Shaping a nanobody against a bacterial ABM domain-containing protein

A valine on a helix of the target, a bacterial ABM domain-containing protein, offers a hydrophobic foothold among charged neighbours, and the starting nanobody is modelled sitting over it. Every structure and every verdict on binding here is computed, and none has been measured.

Target sequence: MIQLSGKLICKTLDESESVRRFLPEHIRLTKNEPGCVSFVVQATSDPLIWTVEELFADQKSFDAHQERTKKSRWAVETATILREYEIQEVV

Starting nanobody: QLQLVESGGGLVQAGGSLRLSCTASGSTDSMGWFRQGPGKEREFVAVIFVSDSSTYYVDSVKGRFTISRDNAKNTLYLQMNSLKSEDTAVYYCAAIAWRGSVSTVYWGKGTRVTVSS

Modelled complex:
């Protein structure tokens, strides 16, 4: 399996509001993708920080997710937000 | 470095039209327009996806604005029709590049659009 873990680090509250506004559709579309095992994005006590946890069945499913995401409304609406991610293969 | 230069901004009466141009030194996954109104943060306006030429627009401009790209000239356009006072902003050309799950945005310097009533 492929695991992605990390954070969305917003520079402003307006960026964080973009996450809140566009995240529900992004979650819905991602969970409908073949090979999406889990997909969780959560607010933290810091209003500028969101945690991200993703699990995909294989590299092919993860690559397909990345290709769909970069064509999505989520991608353009959150493109300015700093992403700090760690990706690893897990059993 | 990707370089982006906008032109075509100006003063126009409400209901009027303007065409913005952006000359780019290259292309990325998607190219588009953002705008920053007085006292506001920069917001998304329109995008064209380079791979399939599909487009997205913010709802407030749908049916009024058209994004297009001339590949031969490496030029991005925004045709703005039926302009409203709320469209008053600095318009920025942008190129969005994805490397895996991480994005980088390249910005132009902006072109000012003022819509008077």
């Amino acid at each position: 399996m492929i695991q992605l873990s990390g954070k969305l680090i917003c520079k402003t509250l307006d960026e964080s509001e973009s996450v809140r506004r566009f995240l529900p559709e992004h979650i819905r579309l991602t969970k409908n993708e073949p090979g999406c095992v889990s997909f969780v994005v959560q607010a933290t006590s810091d209003p500028l920080i969101w945690t991200v946890e993703e699990l995909f069945a294989d590299q092919k499913s993860f690559d397909a997710h990345q290709e769909r995401t970069k064509k999505s409304r989520w991608a353009v609406e959150t493109a300015t937000i700093l992403r700090e991610y760690e990706i690893q293969e897990v059993v | 470095q990707l370089q982006l230069v906008e032109s075509g901004g100006g003063l126009v009466q409400a209901g009027g039209s303007l065409r913005l141009s952006c000359t780019a030194s290259g292309s990325t996954d998607s190219m588009g327009w953002f705008r920053q109104g007085p006292g506001k943060e920069r917001e998304f306006v329109a995008v064209i996806f380079v791979s399939d030429s599909s487009t997205y627009y913010v709802d407030s401009v749908k049916g009024r604005f058209t994004i297009s790209r001339d590949n031969a000239k490496n030029t991005l356009y925004l045709q703005m029709n039926s302009l409203k006072s709320e469209d008053t902003a600095v318009y920025y050309c942008a190129a969005i590049a994805w490397r895996g799950s991480v994005s980088t945005v390249y910005w132009g310097k902006g072109t000012r659009v003022t819509v008077s009533s």

Numbering runs sequentially along each chain and follows no antibody scheme. The valine is target Val76, covered by binder Phe44, Val47 and Phe49. Nearby, binder Asp29 and Asp52 form salt bridges with target Lys70 and Lys71, respectively. The nanobody's CDR3 loop lays Trp98 against target Lys70, Ala75 and Arg83, and also reaches the target's loop at Ala79 and its strand at Tyr85. Each variant is compared with the baseline, meaning the best design up to that point.

1. Ser53Asp puts a negative charge at a binder position that has no lasting contact with the target. The mutation is expected to help, and it enters the baseline. The aspartate finds no steady partner either. Elsewhere, binder Tyr56 comes to rest on target Val76, while binder Glu41 loses its hydrogen bond to target Thr12 and binder Ser103 eases away from target Ala79, keeping its hydrogen bond. A longer-range attraction to this lysine- and arginine-bearing surface is plausible, but the contacts do not explain the gain.

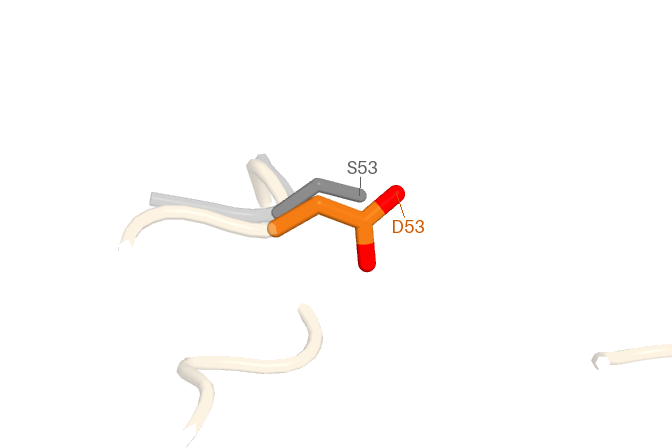
Ser53Asp, with no target residue near enough to draw; in the close-ups, old side chains are gray, new ones orange and target residues blue. Each close-up shows one of several predicted models, with close polar atoms joined by dashes; the text goes by what most predictions agree on, which may be fewer bonds.

2. Ser51Ala + Ser101Arg + Ser103Thr replaces serines that hydrogen-bond, in that order, to target Lys71, Gln66 and the backbone of Ala79. Binder Ser101 also lies against target Tyr85. The combination is predicted to be severely damaging, and the baseline stands. The nanobody can no longer be placed reliably, so there are no new contacts to read. Alanine cannot keep the serine's hydrogen bond, and arginine brings bulk and positive charge near target Arg83, either of which could contribute.

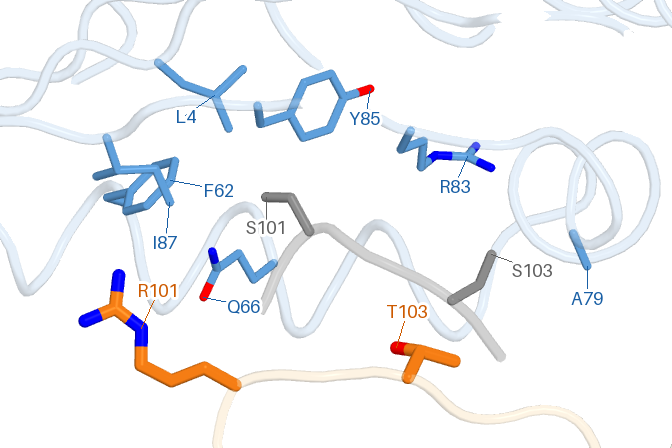
Ser101Arg and Ser103Thr laid onto the earlier pose, with target Gln66, Ala79, Arg83 and Tyr85.

3. Ser101Pro + Val102Phe + Ser103Pro rebuilds a stretch of CDR3 in which the serines bond to target Gln66 and Ala79, and the valine only grazes target Arg83 and Tyr85. This variant is predicted to be advantageous and becomes the baseline. Binder Pro101 nestles among target Leu4, Gln66, Tyr85 and Ile87, binder Phe102 lies against target Arg83 and Tyr85, and binder Pro103 meets target Ala79 and Arg83. The bond from binder Glu41 to target Thr12 also returns. Broader nonpolar contact with the strands probably outweighs the lost serine hydrogen bonds, and the prolines may stiffen the loop, though no single mutation can take the credit.

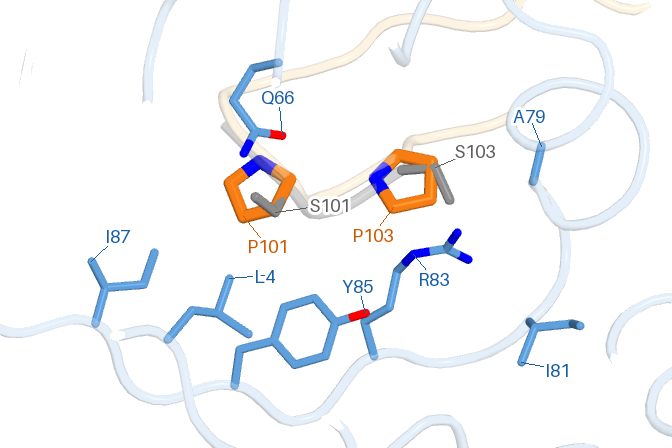
Ser101Pro and Ser103Pro beside target Leu4, Gln66, Ala79, Arg83, Tyr85 and Ile87.

4. Trp98Val + Pro101Ser + Pro103Ser shrinks the tryptophan that spans target Lys70, Ala75 and Arg83, and returns both strand-facing prolines to serine. The change is expected to hurt and is not kept. The nanobody docks differently, with its Val98 on target Val40 and Glu53, its Ser101 on target Ser5 and Gly6, and its Ser103 hydrogen-bonded to target Gln3 and Glu53. The move suggests that the removed rings, taken together, help hold the loop at the original site, and that binder Phe102 cannot do so without them.

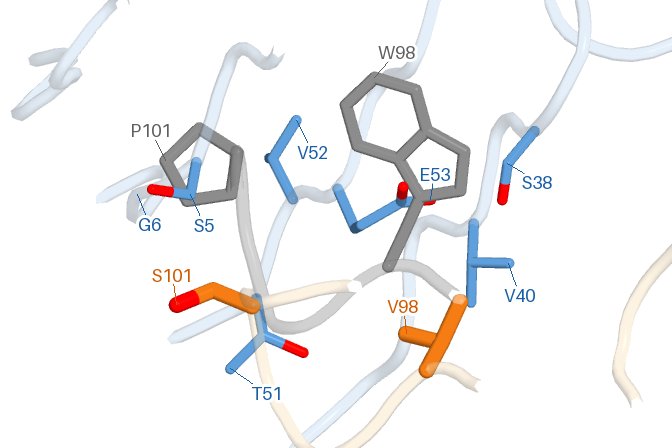
Pro101Ser and Trp98Val, with the old binder laid onto the new pose, near target Ser5, Gly6, Val40 and Glu53.

5. Gly100Gln + Pro101Leu + Phe102Tyr enlarges a glycine that skims target Gln66, the proline beside target Leu4 and Ile87, and the phenylalanine on target Arg83 and Tyr85. It is expected to hurt badly, so the baseline is unchanged. Locally the model looks attractive: binder Leu101 additionally reaches target Phe62, and binder Tyr102 adds a hydrogen bond to the backbone of target Tyr85, although the glutamine remains marginal. Farther off, binder Asp29 stops pressing against target Lys70, and binder Tyr56 gives up its hold on target Glu77 while gaining contact with Ser72. A bulkier loop may shift the whole nanobody, buying local contacts at the cost of distant ones.

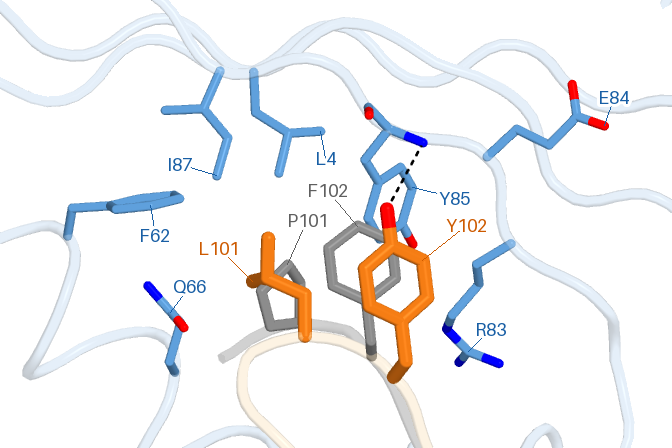
Pro101Leu and Phe102Tyr with target Leu4, Phe62, Gln66, Arg83, Tyr85 and Ile87.

6. Phe49Tyr + Tyr56Leu + Pro101Asn alters the phenylalanine on target Lys71 and Val76, the tyrosine that leans on target Arg73 and hydrogen-bonds to Glu77, and the proline on the strands. The set is predicted to be very damaging and is dropped. Binder Tyr49 bonds to the backbone of target Lys71 but leaves Val76, binder Leu56 hardly reaches the target, and binder Asn101 misses target Ile87. Binder Phe44 gains target Arg73, but binder Glu41 leaves target Thr12 and binder Asp29 loosens against target Lys70. Each mutated position gives up some packing, so the cost may well be shared.

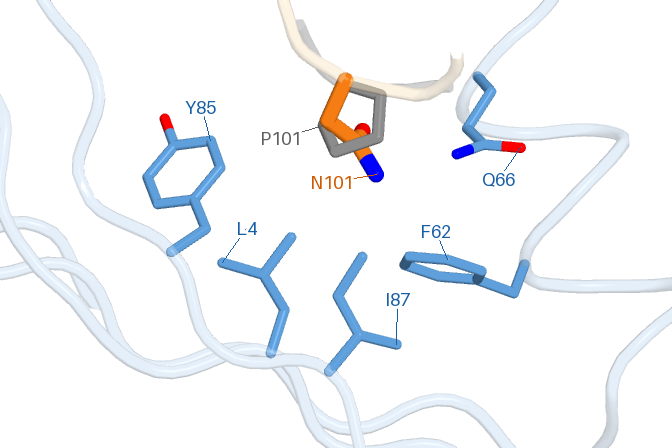
Pro101Asn among target Leu4, Phe62, Gln66, Tyr85 and Ile87.

7. Phe49Ser + Asp52Gly + Gly100Glu changes the ring over target Lys71 and Val76, an aspartate that by now has no steady partner, and the glycine near target Gln66. These mutations are expected to hurt greatly, and none is carried forward. No dependable complex emerges. Uncovering target Val76 is a reasonable suspect, since serine is too small and polar to stand in for phenylalanine, but swapping glycines in and out could also disturb the binder's loops.

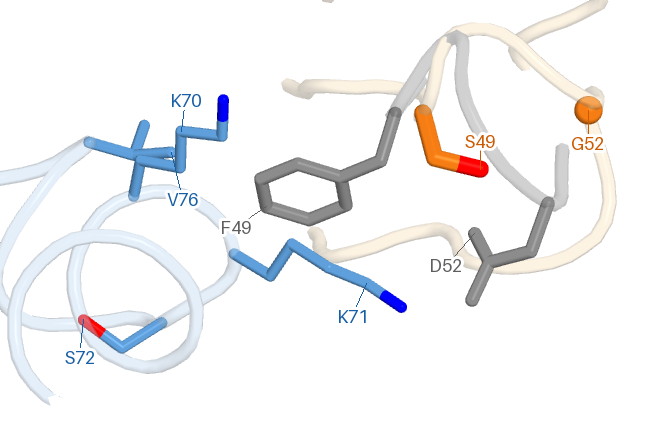
Phe49Ser and Asp52Gly laid onto the earlier pose, beside target Lys70, Lys71, Ser72 and Val76.

8. Asp29Ser + Phe49Tyr + Pro101Leu involves the binder's salt bridge to target Lys70, its ring on target Val76 and its proline against target Leu4 and Tyr85. The prediction is of heavy damage, and the baseline holds. The docking is too uncertain to interpret. The tyrosine and leucine have each appeared in an unfavorable combination already, and removing a charge pair plausibly adds to the trouble, but their separate effects are unknown.

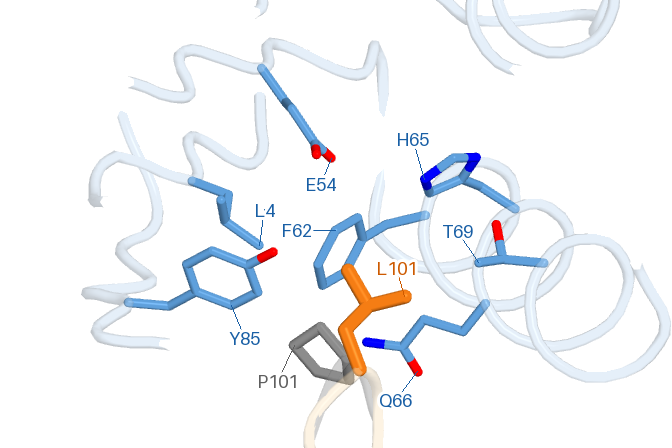
Pro101Leu with target Leu4, Phe62, His65, Gln66 and Tyr85.

9. Phe49Ser + Ile96Leu + Trp98Glu replaces the side chains that rest on target Val76, on Ala79, and across Lys70, Ala75 and Arg83, respectively. This is predicted to be highly damaging and is set aside. The model settles on no convincing arrangement. Glutamate might seem a natural partner for lysine and arginine, but tryptophan offers a broad face for their long side chains to lie on. Charge apparently does not compensate here, at least when the binder's Phe49 ring goes too.

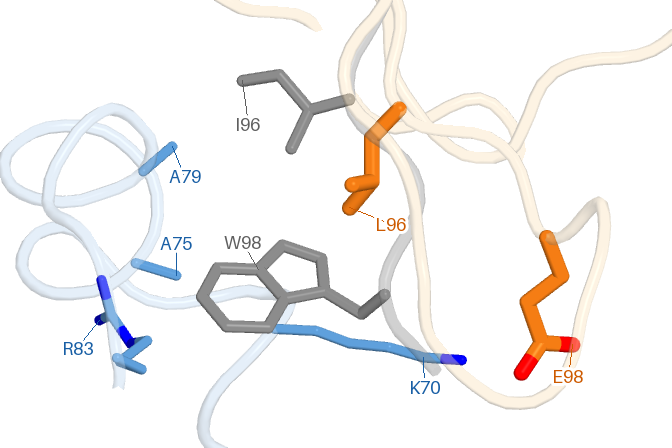
Trp98Glu and Ile96Leu laid onto the earlier pose, with target Lys70, Ala75, Ala79 and Arg83.

10. Asp52Tyr + Gly100Ser + Pro103Ile changes the unpartnered aspartate, the glycine at the edge of target Gln66, and the proline on target Ala79 and Arg83. The variant is expected to hurt a great deal and is not adopted. Its position on the target is unresolved. Of the replaced residues only the proline makes substantial contact, but both glycine and proline have unusual backbone preferences, so an altered CDR3 shape is one possible cause.

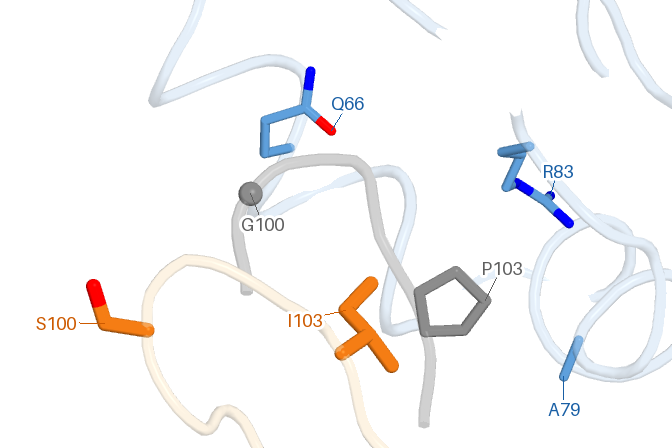
Pro103Ile and Gly100Ser laid onto the earlier pose, near target Gln66, Ala79 and Arg83.

11. Thr28Ser trims a methyl group from a binder residue with no regular contact with the target. It is predicted to be tolerated, with essentially no change, and the baseline keeps threonine. The serine likewise stays clear of the target, which fits a methyl group that contributes little to the interface.

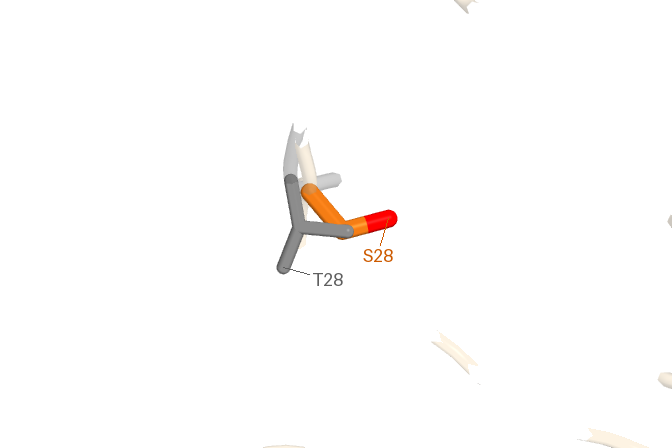
Thr28Ser, with no target residue close enough to be drawn.

12. Pro101His + Pro103Gly + Val105Tyr exchanges both prolines on the target's strands, along with a valine that touches target Ala79. Together they are expected to hurt severely, leaving the baseline as it is. No trustworthy binding geometry is found. Losing the prolines probably loosens the loop, while histidine and tyrosine may be too large for the spaces they inherit.

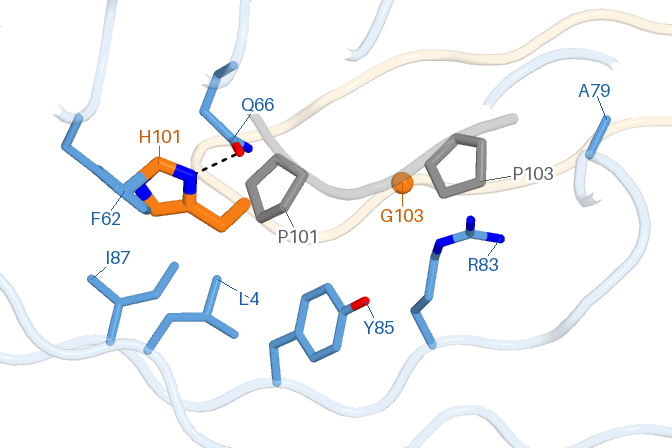
Pro101His and Pro103Gly with target Leu4, Gln66, Ala79, Arg83, Tyr85 and Ile87.

13. Ser51Phe + Asp52Glu + Val105Trp enlarges a serine that now just brushes target Lys71, the free aspartate next to it, and the valine on target Ala79. The result is predicted to be strongly damaging and is discarded. Without a credible complex, the contacts cannot say why. Crowding by either new aromatic ring is a possibility, and it would fit the earlier variant carrying tyrosine at binder position 105.

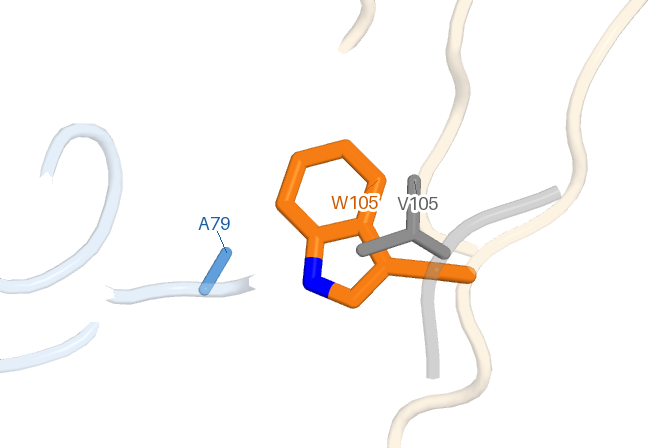
Val105Trp laid onto the earlier pose, next to target Ala79.

14. Phe49Glu + Trp98Leu + Val105Ala puts a charge in place of the ring on target Val76 and shortens the side chains on target Ala75 and Ala79. It is expected to hurt markedly, and the baseline stays. The nanobody has no well-defined seat on the target. All of these mutations remove nonpolar surface, and a carboxylate is costly to bury against valine, so weakened hydrophobic contact is the likely common thread.

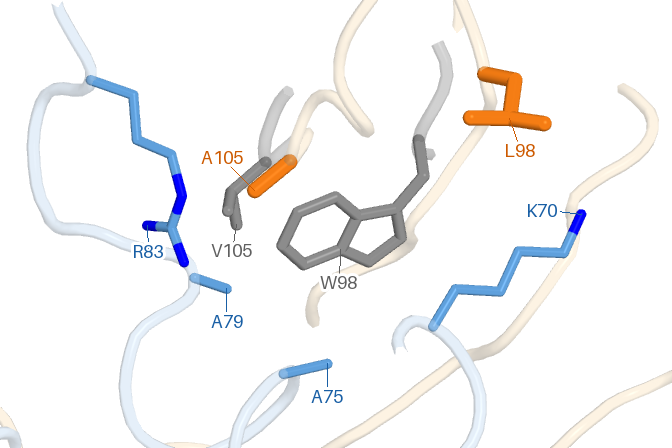
Trp98Leu and Val105Ala laid onto the earlier pose, with target Lys70, Ala75, Ala79 and Arg83.

15. Ala97Val adds bulk between binder Ile96 and Trp98, at a residue that does not itself engage the target. The mutation is predicted to be neutral and is not taken into the baseline. The valine makes no steady contact either. Binder Glu41 loses its hydrogen bond and packing with target Thr12, which suggests that this contact matters little to the prediction.

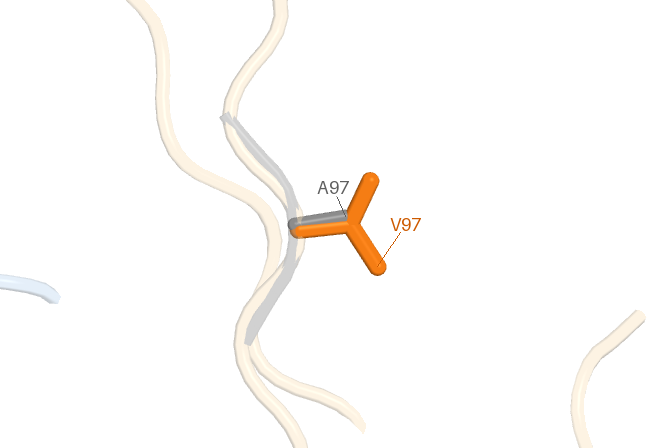
Ala97Val, with no target residue within drawing distance.

16. Thr28Ser + Val50Ile + Ala97Val combines conservative mutations at binder positions that all lack a steady target contact. The combination is expected to help, and it becomes the baseline. None of the new side chains engages the target, so contacts do not account for the improvement. Val50Ile is the new ingredient and might firm up the structure next to binder Phe49. It is never tested alone, however, and may depend on the two mutations that are neutral by themselves.

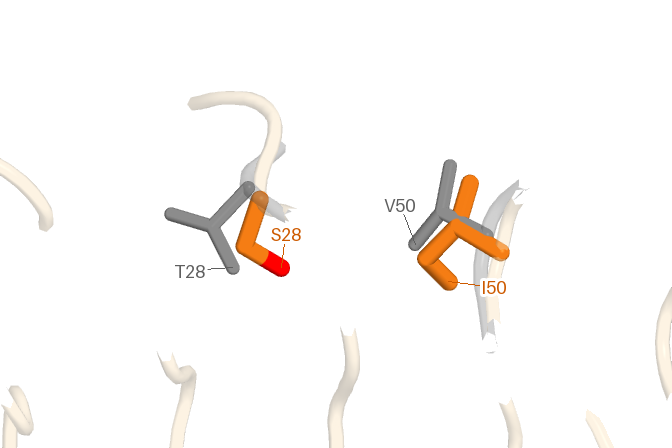
Thr28Ser and Val50Ile, with no target residue near enough to show.

17. Phe49Glu + Ser51Tyr + Gly100Ser changes the ring on target Lys71 and Val76, plus residues in glancing contact with target Lys71 and Gln66. This variant is predicted to be deeply damaging and is not retained. Its placement cannot be trusted. Every variant that replaces binder Phe49 fares much worse, consistent with a need for a nonpolar ring there, although other mutations always accompany the change.

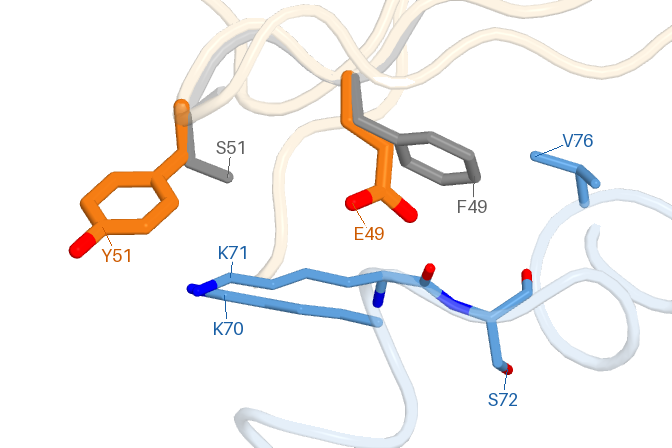
Phe49Glu and Ser51Tyr laid onto the earlier pose, beside target Lys70, Lys71, Ser72 and Val76.

18. Pro101Trp puts the largest side chain where proline sits among target Leu4, Gln66, Tyr85 and Ile87. It is expected to hurt, so proline stays. The tryptophan reaches target Phe62 but loses Tyr85. Binder Asp52 regains its salt bridge to target Lys71, the backbone of binder Gly100 bonds to target Gln66, and binder Val105 meets target Thr80. Against that, binder Asp29, Glu41 and Trp98 lose packing with target Lys70, Thr12 and Arg83, respectively. This isolated change suggests that proline's compact shape or rigid backbone suits the site better than extra reach does.

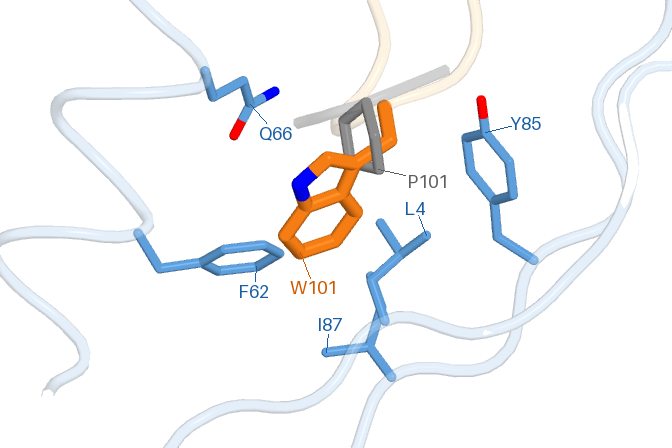
Pro101Trp among target Leu4, Phe62, Gln66, Tyr85 and Ile87.

The best design overall is variant 16, which carries Thr28Ser + Val50Ile + Ser53Asp + Ala97Val + Ser101Pro + Val102Phe + Ser103Pro. It is predicted to bind far better than the starting nanobody, and its interface is modelled with confidence.

Final nanobody: QLQLVESGGGLVQAGGSLRLSCTASGSSDSMGWFRQGPGKEREFVAVIFISDDSTYYVDSVKGRFTISRDNAKNTLYLQMNSLKSEDTAVYYCAAIVWRGPFPTVYWGKGTRVTVSS

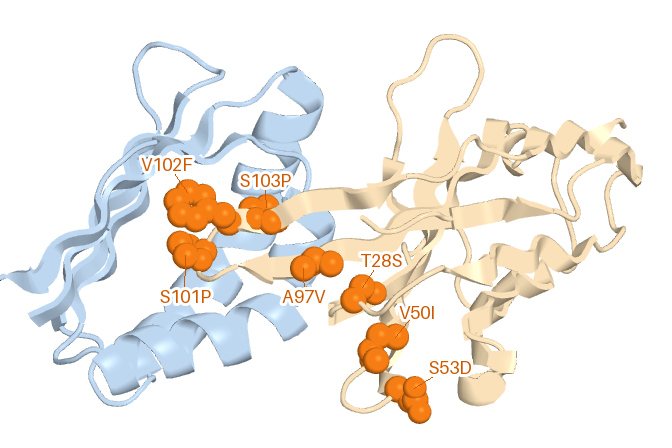
The whole final complex, with the target pale blue, the binder pale orange and the side chains that differ from the start as orange spheres.

The predictions favor a binder that covers both the target's helical surface and the adjoining strands with closely fitting nonpolar side chains. Over target Val76, that means binder Phe44, Val47 and Phe49, with the broad ring of binder Trp98 across target Lys70, Ala75 and Arg83. On the strands, they favor proline, phenylalanine and proline at binder positions 101 to 103, against target Leu4, Arg83, Tyr85 and Ile87. Medium-sized aliphatic residues at binder positions 96 and 105 cover target Ala79, and binder Trp107 rests on target Thr80. Polar support comes from binder Asp29 pairing with target Lys70 and binder Tyr56 bonding to target Glu77.

The predictions disfavor variants that put small or polar residues at binder positions 49 and 98, add bulk at 101 or 105, or give up the loop's glycine and prolines, though most of that evidence comes from combined mutations. They leave room for modest changes just outside the contact surface, and they tend to disfavor new local contacts that come at the expense of the fit elsewhere.